The target is a type II toxin-antitoxin system RelE/ParE family toxin from Sphingomonadaceae: MRRVVWSERARADYLAAIRYFADDDPDAAERVGRAIHRTGEQLGEFSTGHPGRIIGTYEKSVQRFPYIIAYTLADNGRTVAILRVIHTSRDWREDESPG

The starting binder is a 126-residue nanobody: QVQLQESGGGLVQAGGSLTLSCAVSGLSGKPSGMGWFRQAPGKEREFVAAISLSSGSTYYTDSVKGRFTISRDNAKNTVFLQMNSLKPEDTAVYYCAASFLYFPEPSTSDPDYIYWGQGTQVTVSS

Structure prediction before any mutation:
């Protein structure tokens, strides 16, 4: 089982995803908050993401929400380092690389 | 709409006790964590205490450790702040706040809290 760590930028991305729903749909804010966290923590058991758009990174889709988690494996695969939480149709930019 | 309602504030003599409560409404689930912040006149709002509603972990700012206790009633999305041995320096408006960041440690950082109450005044006379 790998240790999962979230970068400062990934934490800010995660908060921004929650805030996107918070005013208009608080129950969706709760659900997206759980979904993002669960997706990232499950990478500690199984690194099920596919190779990312940036060499050396992996990406895992958050089910039921248009977000991906971008991450890398560190400490000889003992650590999942979550670098970004990215909205798949709104916020993705090629110049915003993980980590 | 999510609303956080603080209650239990008031005037108390130094050395006394108060219990604040905060109830969350307008949400069918529960927040991942809740916290208390306070703001004295002319000062920035500062962290007081927080609790994770998933893990039960708590954290306190140094000036209140041993005097204040945060606790929860999970059935009602309500948290409490028991304040003992109150000092004039504890005089402030106390705000309840809620977060959906599902980390096991509760956050001490103001920006991590999404929903905020209107505040309740606590005044400690010497």
């Amino acid at each position: 089982m790998r240790r999962v760590v979230w970068s400062e930028r990934a934490r800010a991305d995660y908060l921004a995803a929650i805030r996107y729903f918070a005013d208009d749909d608080p129950d969706a804010a709760e659900r997206v908050g759980r979904a993002i966290h669960r997706t990232g923590e499950q990478l500690g058991e199984f690194s099920t993401g596919h190779p990312g758009r940036i060499i050396g990174t992996y990406e895992k889709s958050v089910q039921r929400f248009p977000y991906i988690i971008a991450y890398t494996l560190a400490d000889n695969g003992r650590t999942v380092a979550i670098l970004r939480v990215i909205h798949t149709s709104r916020d993705w930019r090629e110049d915003e690389s993980p980590g | 709409q999510v609303q956080l309602q603080e209650s239990g504030g008031g005037l108390v003599q130094a050395g006394g006790s108060l219990t604040l409560s905060c109830a969350v409404s307008g949400l069918s689930g529960k927040p991942s964590g809740m916290g208390w912040f306070r703001q004295a006149p002319g000062k920035e709002r500062e962290f007081v205490a927080a609790i994770s509603l998933s893990s039960g972990s708590t954290y306190y700012t140094d000036s209140v450790k041993g005097r204040f206790t945060i606790s929860r009633d999970n059935a009602k999305n309500t948290v409490f702040l028991q304040m003992n041995s109150l000092k004039p320096e504890d005089t402030a408006v106390y705000y309840c706040a809620a977060s959906f960041l599902y980390f096991p440690e509760p956050s001490t950082s103001d920006p991590d809290y999404i929903y905020w109450g209107q505040g309740t005044q606590v005044t400690v006379s010497s």

The site is a largely helical surface between target Arg11 and His37, joined by Trp6 from a strand. The binder's CDR3 loop covers most of it, while CDR1 meets target Pro26 and Asp27. Residues are numbered sequentially along each chain, not by an antibody scheme. All structures and binding effects described here are computed, not measured. Each mutant carries replacements in the binder and is compared with its parent, the best design so far, called the working design.

The first mutant is Leu101Arg/Tyr115Asp. Leu101 lies against target Tyr14, Leu15 and Ile18, while Tyr115 rests on target Ala22 and hydrogen-bonds to its backbone. Predicted affinity stands far below that of the starting design. No reliable pose emerges, but both replacements put charge against nonpolar surface, which is probably costly.

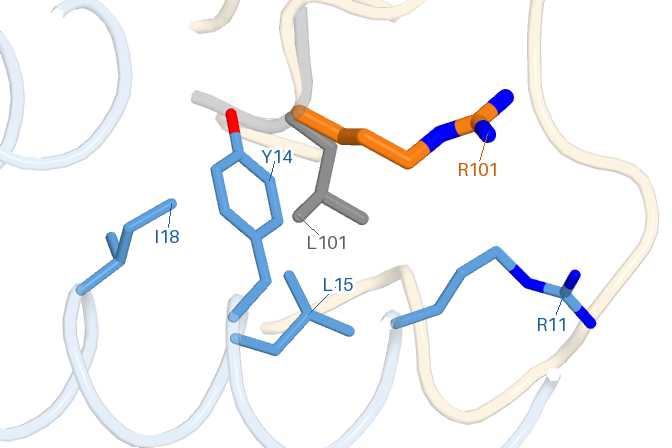
Leu101Arg is shown with target Arg11, Tyr14, Leu15 and Ile18, with the old side chain gray, the new one orange and the target blue. Here and below, any dashes link polar atoms that lie close in one sampled model; the description keeps to bonds found in a majority of the models.

Gly29Asp/Tyr102Phe/Tyr115Lys alters a glycine that grazes target Asp27, a ring lying on target Gly33, Arg34 and His37, and the contact with target Ala22. In the prediction, the binder appears to bind far less tightly. Its placement is uncertain, though repulsion from target Asp27 and loss of the Tyr115 contact are plausible causes.

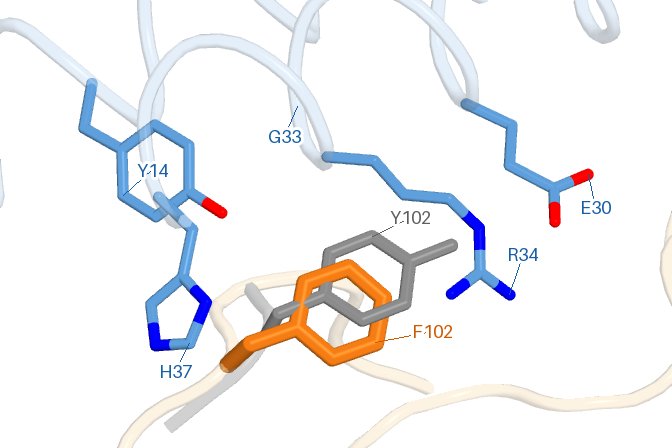
Tyr102Phe is shown with target Tyr14, Gly33, Arg34 and His37.

In Lys30Ser/Asp110Glu, the original lysine brushes target Glu30 and Arg34, and the aspartate has no lasting contact. The mutant's computed affinity is higher, and it becomes the working design. Ser30 brushes the same residues and Glu110 stays free, so the contacts do not explain the gain. Removing a positive charge near target Arg34 may help.

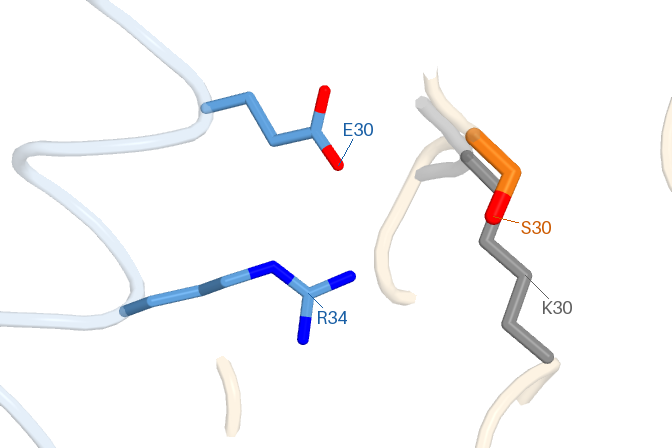
Lys30Ser is shown with target Glu30 and Arg34.

Pro111Lys replaces a CDR3 residue whose backbone hydrogen-bonds to target Arg19. This form is predicted to perform on a par with the working design and is not kept. Lys111 makes the same bond, presumably because it needs no particular side chain.

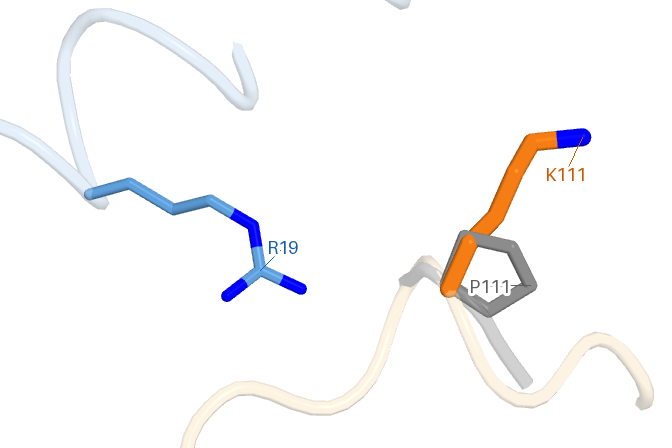
Pro111Lys is shown with target Arg19.

Ser28Thr/Phe100Ile/Tyr102Phe changes a serine hydrogen-bonded to target Asp27, a ring against target Ile18, Ala29 and Glu30, and the tyrosine over target Gly33. The modelled grip on the target loosens. Thr28 and Phe102 preserve the old contacts, and Phe102 also reaches target Glu30, which Ile100 no longer touches. Isoleucine branches close to the backbone and may fit poorly, although its effect is not isolated.

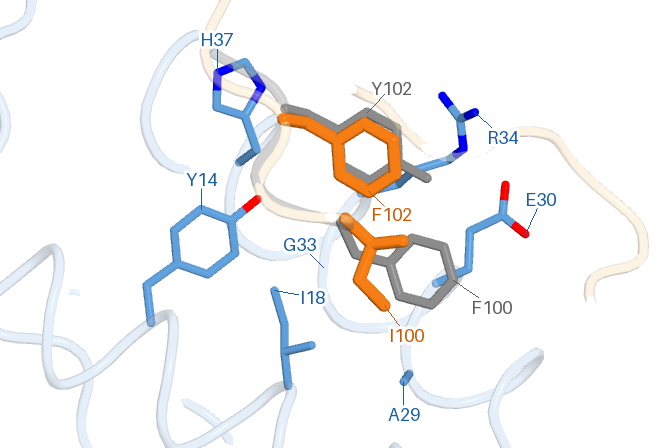
Tyr102Phe and Phe100Ile are shown with target Ile18, Ala29, Glu30, Arg34 and His37.

Ser28Tyr/Phe100Lys/Phe103Asp revisits positions 28 and 100 and also replaces the ring that sits among target Trp6, Arg11, Tyr14 and His37. Expected affinity stands far below that of the working design. The binder cannot be placed with confidence, probably because charged groups are poor substitutes for rings that cover nonpolar surface.

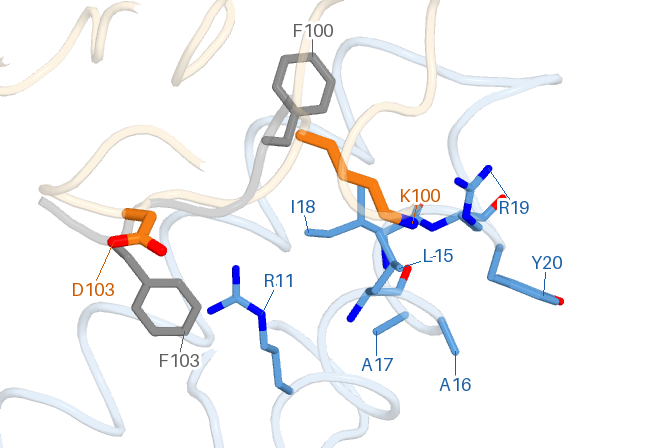
Phe100Lys and Phe103Asp are overlaid on the earlier design's pose, with target Arg11 and Leu15 through Tyr20.

Phe100Gly removes the side chain that meets target Ile18, Ala29 and Glu30. The binder is predicted to bind far less tightly. No dependable complex results, and the likely costs are an unfilled hydrophobic patch and a more flexible CDR3.

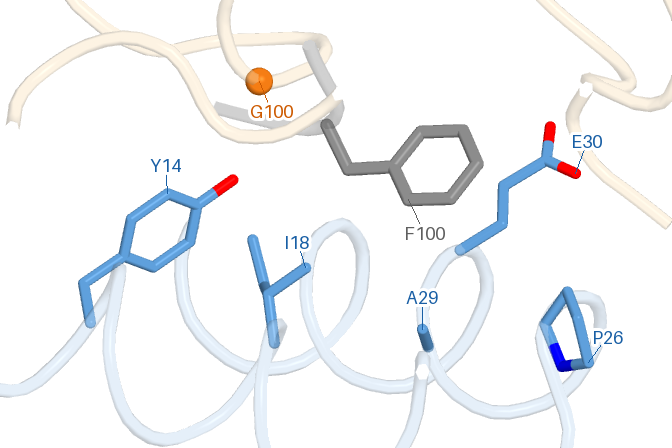
Phe100Gly is shown with target Tyr14, Ile18, Pro26, Ala29 and Glu30.

Phe100Leu exchanges the same ring, on the same patch, for an aliphatic side chain. Computed affinity is higher than that of the working design, and the replacement is carried forward. Leu100 still touches target Ile18, Ala29 and Glu30, and the backbone of binder Ser30 gains a hydrogen bond to target Arg34. Leucine may supply the packing that glycine cannot, while being compact enough to let CDR1 settle closer.

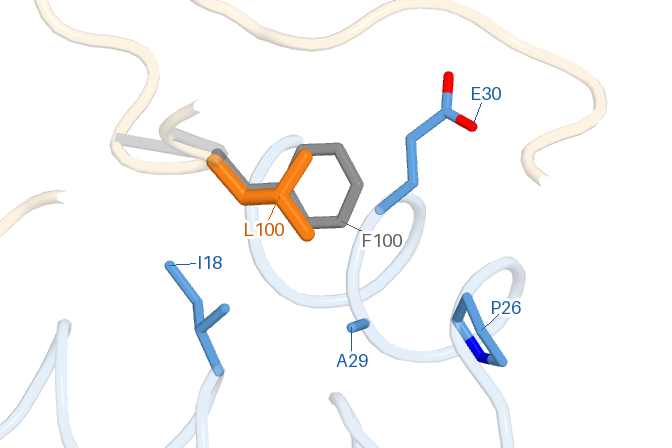
Phe100Leu is shown with target Ile18, Pro26, Ala29 and Glu30.

In Leu27Asn/Tyr102Trp, the original leucine leans on target Pro26 and the tyrosine on target Gly33, Arg34 and His37. This form is predicted to perform far worse than the working design. Trp102 keeps the tyrosine's contacts, but Asn27 leaves the proline and only skims target Asp27. Binder Ser28 and Ser30 lose backbone bonds to target Asp27 and Arg34, and binder Leu101 leaves target Ile18. Either a lost CDR1 anchor or the larger ring could shift the interface this way.

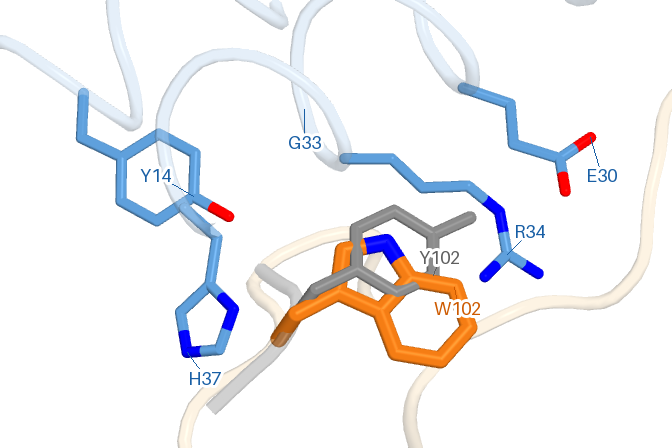
Tyr102Trp is shown with target Tyr14, Gly33, Arg34 and His37.

Ser109Arg changes a CDR3 residue with no stable hold on the target. The modelled grip neither tightens nor loosens, and the serine stays. Arg109 forms a salt bridge with target Glu8 but also approaches target Arg11, so attraction and repulsion may cancel.

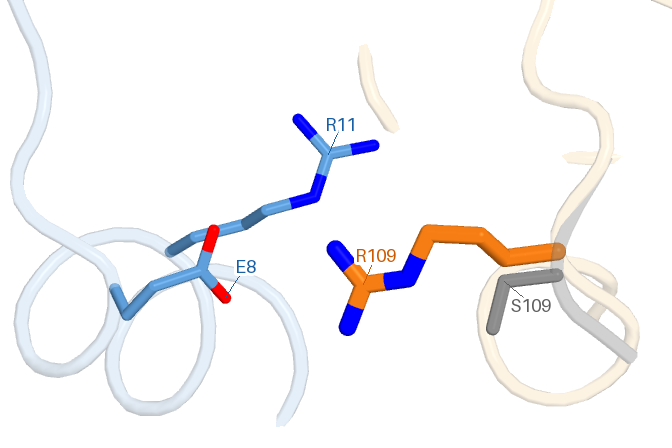
Ser109Arg is shown with target Glu8 and Arg11.

Pro111Lys recurs, now alongside binder Leu100, at the backbone contact with target Arg19. Predicted affinity stands level with that of the working design, which is unchanged. The hydrogen bond persists, again suggesting that the main chain is what matters here.

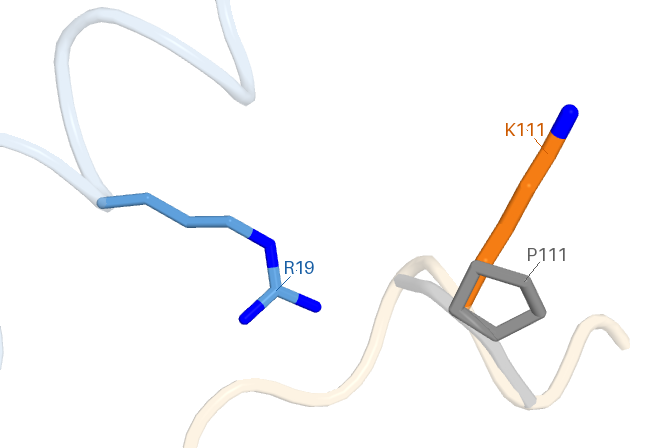
Pro111Lys is shown beside target Arg19.

Pro31Leu/Leu101Ala/Pro111Lys combines that replacement with changes to a proline clear of the target and the leucine on target Tyr14, Leu15 and Ile18. In the prediction, the binder appears to bind about as tightly, and the mutant is not adopted. Leu31 stays clear, Ala101 touches only target Tyr14, and Lys111 keeps its bond but nears the like charge of target Arg11. Binder Gly29, Ser30 and Tyr102 lose backbone bonds to target Glu30, Arg34 and His37, respectively. The contacts do not explain why these losses are tolerated.

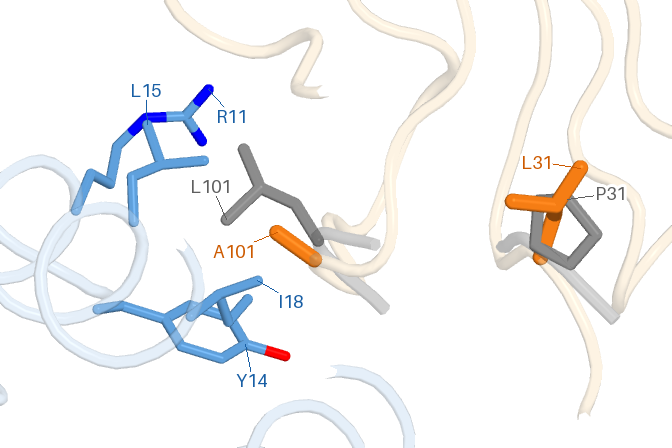
Leu101Ala and Pro31Leu are shown with target Arg11, Tyr14, Leu15 and Ile18.

Phe103Tyr adds a hydroxyl to the ring among target Trp6, Arg11, Tyr14 and His37. Computed affinity is lower than that of the working design. Tyr103 loses touch with target Trp6 and His37, and CDR1 loses backbone bonds to target Glu30 and Arg34, although binder Tyr102 gains a hydrogen bond to that glutamate. The pocket seems unable to take the hydroxyl without displacing the binder.

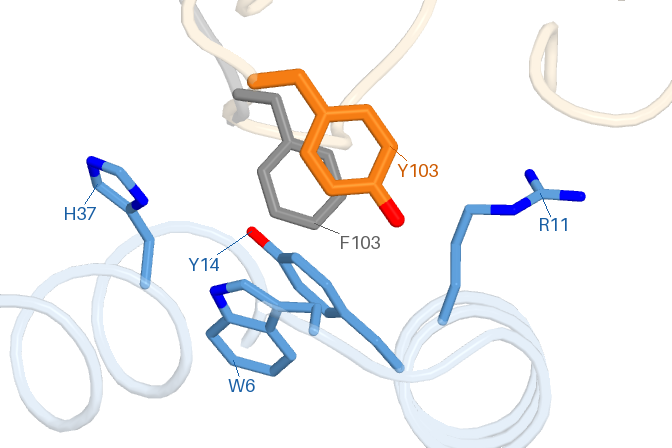
Phe103Tyr is shown with target Trp6, Arg11, Tyr14 and His37.

Phe103Thr/Pro104Arg replaces the same ring and an adjacent proline in faint contact with target His37. This form is expected to perform worse than the working design. Thr103 only grazes target Arg11, while Arg104 forms a salt bridge with target Glu41. The new ion pair probably cannot repay the lost aromatic packing.

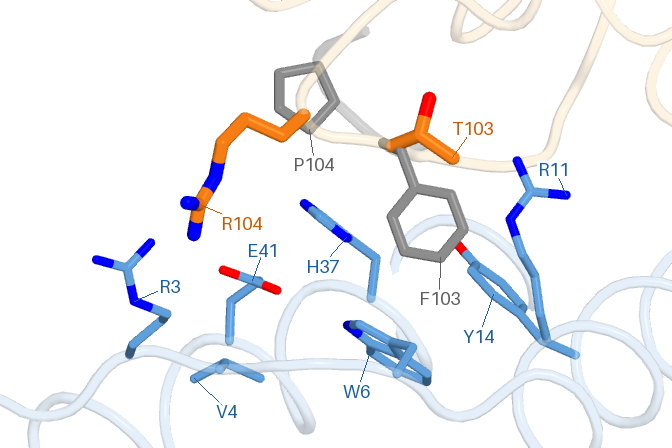
Phe103Thr and Pro104Arg are shown with target Trp6, Arg11, Tyr14, His37 and Glu41.

In Gly26Met/Ile114Leu, the original glycine skims target Pro26 and the isoleucine lies against target Ile18 and Arg19. The predicted grip loosens. Met26 finds no lasting partner and Leu114 keeps the isoleucine's, but binder Ser30 loses its bond to target Arg34 and binder Leu101 leaves target Ile18. Reduced backbone freedom at 26 or altered branching at 114 may be responsible.

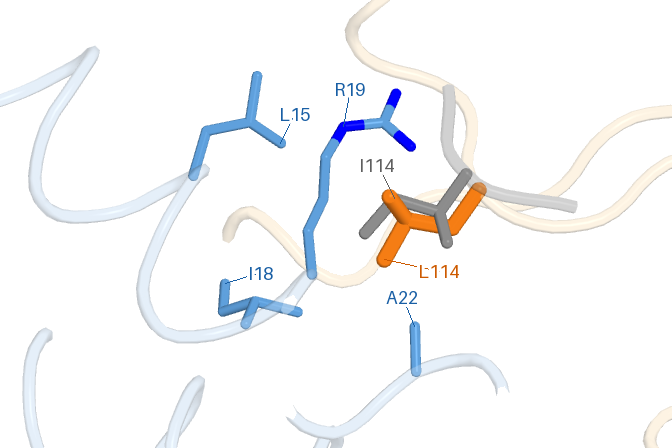
Ile114Leu is shown with target Leu15, Ile18, Arg19 and Ala22.

Tyr102Gln/Ile114Gln/Tyr115Met changes the residues lying on target Gly33, Ile18 and Ala22, respectively. Modelled affinity stands far below that of the working design. Gln102 loses target Gly33 and the backbone bond to target His37, Gln114 shifts from target Arg19 toward Ala22, and Met115 makes no steady contact. Binder Leu27 gains contact with target Asp27, but this apparently cannot offset the loss of the rings and a more polar interface.

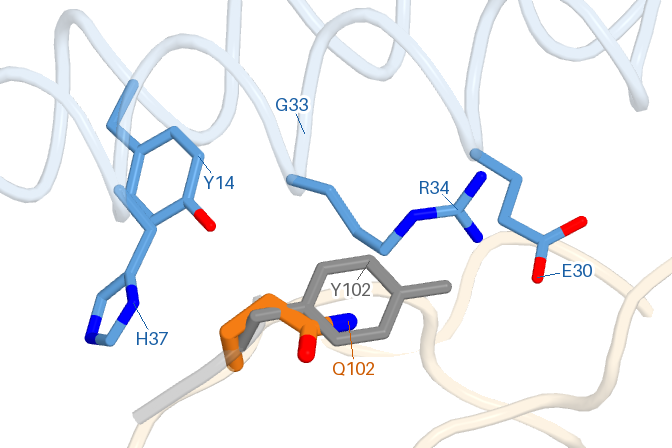
Tyr102Gln is shown with target Tyr14, Gly33, Arg34 and His37.

Ser32Ala/Ser54Asp/Leu101Met changes serines in CDR1 and CDR2 that lack stable contacts, together with the leucine on the patch around target Tyr14 and Leu15. The binder is predicted to bind more tightly, and all three replacements enter the working design. Ala32 stays out of contact, Asp54 forms a salt bridge with target Arg34, and Met101 lies along target Arg11, Tyr14 and Leu15, leaving Ile18. Both the charge pairing and methionine's flexible reach may contribute, but their shares cannot be separated.

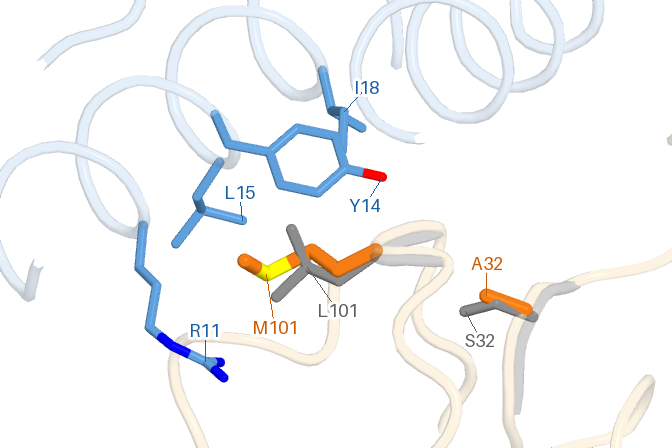
Leu101Met and Ser32Ala are shown with target Arg11, Tyr14, Leu15 and Ile18.

Leu27Asn/Tyr102Phe/Phe103Asp alters the leucine on target Pro26, the tyrosine over target Gly33 and the ring beside target Trp6. Computed affinity is far lower than that of the working design. Phe102 preserves the tyrosine's contacts, Asn27 only brushes target Asp27, and Asp103 trades the ring's packing for a salt bridge with target Arg11. Lost nonpolar contact at 27 and 103 is the likely cause.

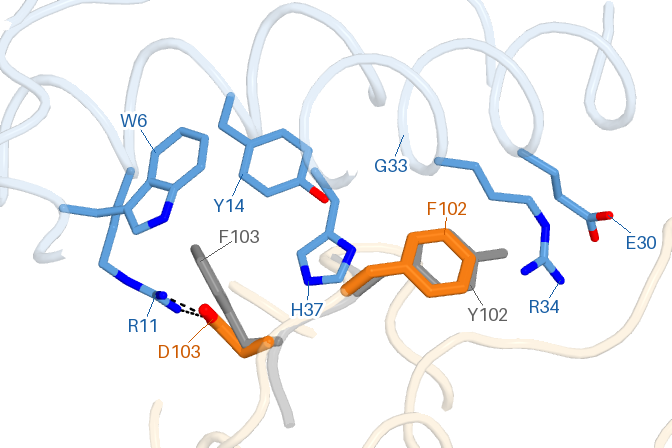
Tyr102Phe and Phe103Asp are shown with target Trp6, Arg11, Tyr14, Arg34 and His37.

The best design overall is Lys30Ser/Ser32Ala/Ser54Asp/Phe100Leu/Leu101Met/Asp110Glu. It has a confidently modelled interface and is predicted to bind far better than the starting nanobody.

Its sequence is: QVQLQESGGGLVQAGGSLTLSCAVSGLSGSPAGMGWFRQAPGKEREFVAAISLDSGSTYYTDSVKGRFTISRDNAKNTVFLQMNSLKPEDTAVYYCAASLMYFPEPSTSEPDYIYWGQGTQVTVSS

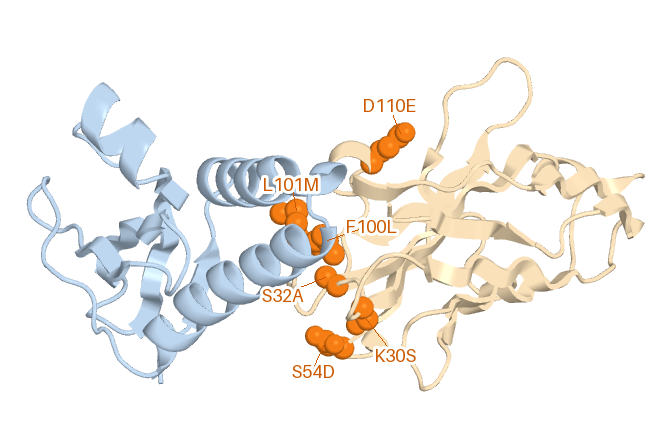
The final complex is shown with the target pale blue, the binder pale orange and the side chains that differ from the start as orange spheres.

Against this target, the predictions favor a nonpolar and aromatic CDR3 core. The clearest evidence comes from single replacements: at binder position 100, facing target Ile18 and Ala29, leucine surpasses phenylalanine and glycine falls far short, while at 103, beside target Trp6, phenylalanine surpasses tyrosine. Position 101 seems more permissive, with methionine in the best design and alanine tolerated in one combination. Combined replacements suggest keeping Tyr102, Ile114 and Tyr115, although none is tested alone.

Around this core, the predictions favor binder Leu27 on target Pro26 and a CDR1 backbone able to hydrogen-bond to target Asp27, Glu30 and Arg34. Near that arginine, a small neutral residue at binder position 30 and an acid at 54 each accompany a gain. Positions 109 and 111 accept basic residues without predicted benefit. The changes to avoid are those that put charged or polar side chains in place of the packing residues, since in these models even a new salt bridge does not rescue a mutant lacking the ring at 103.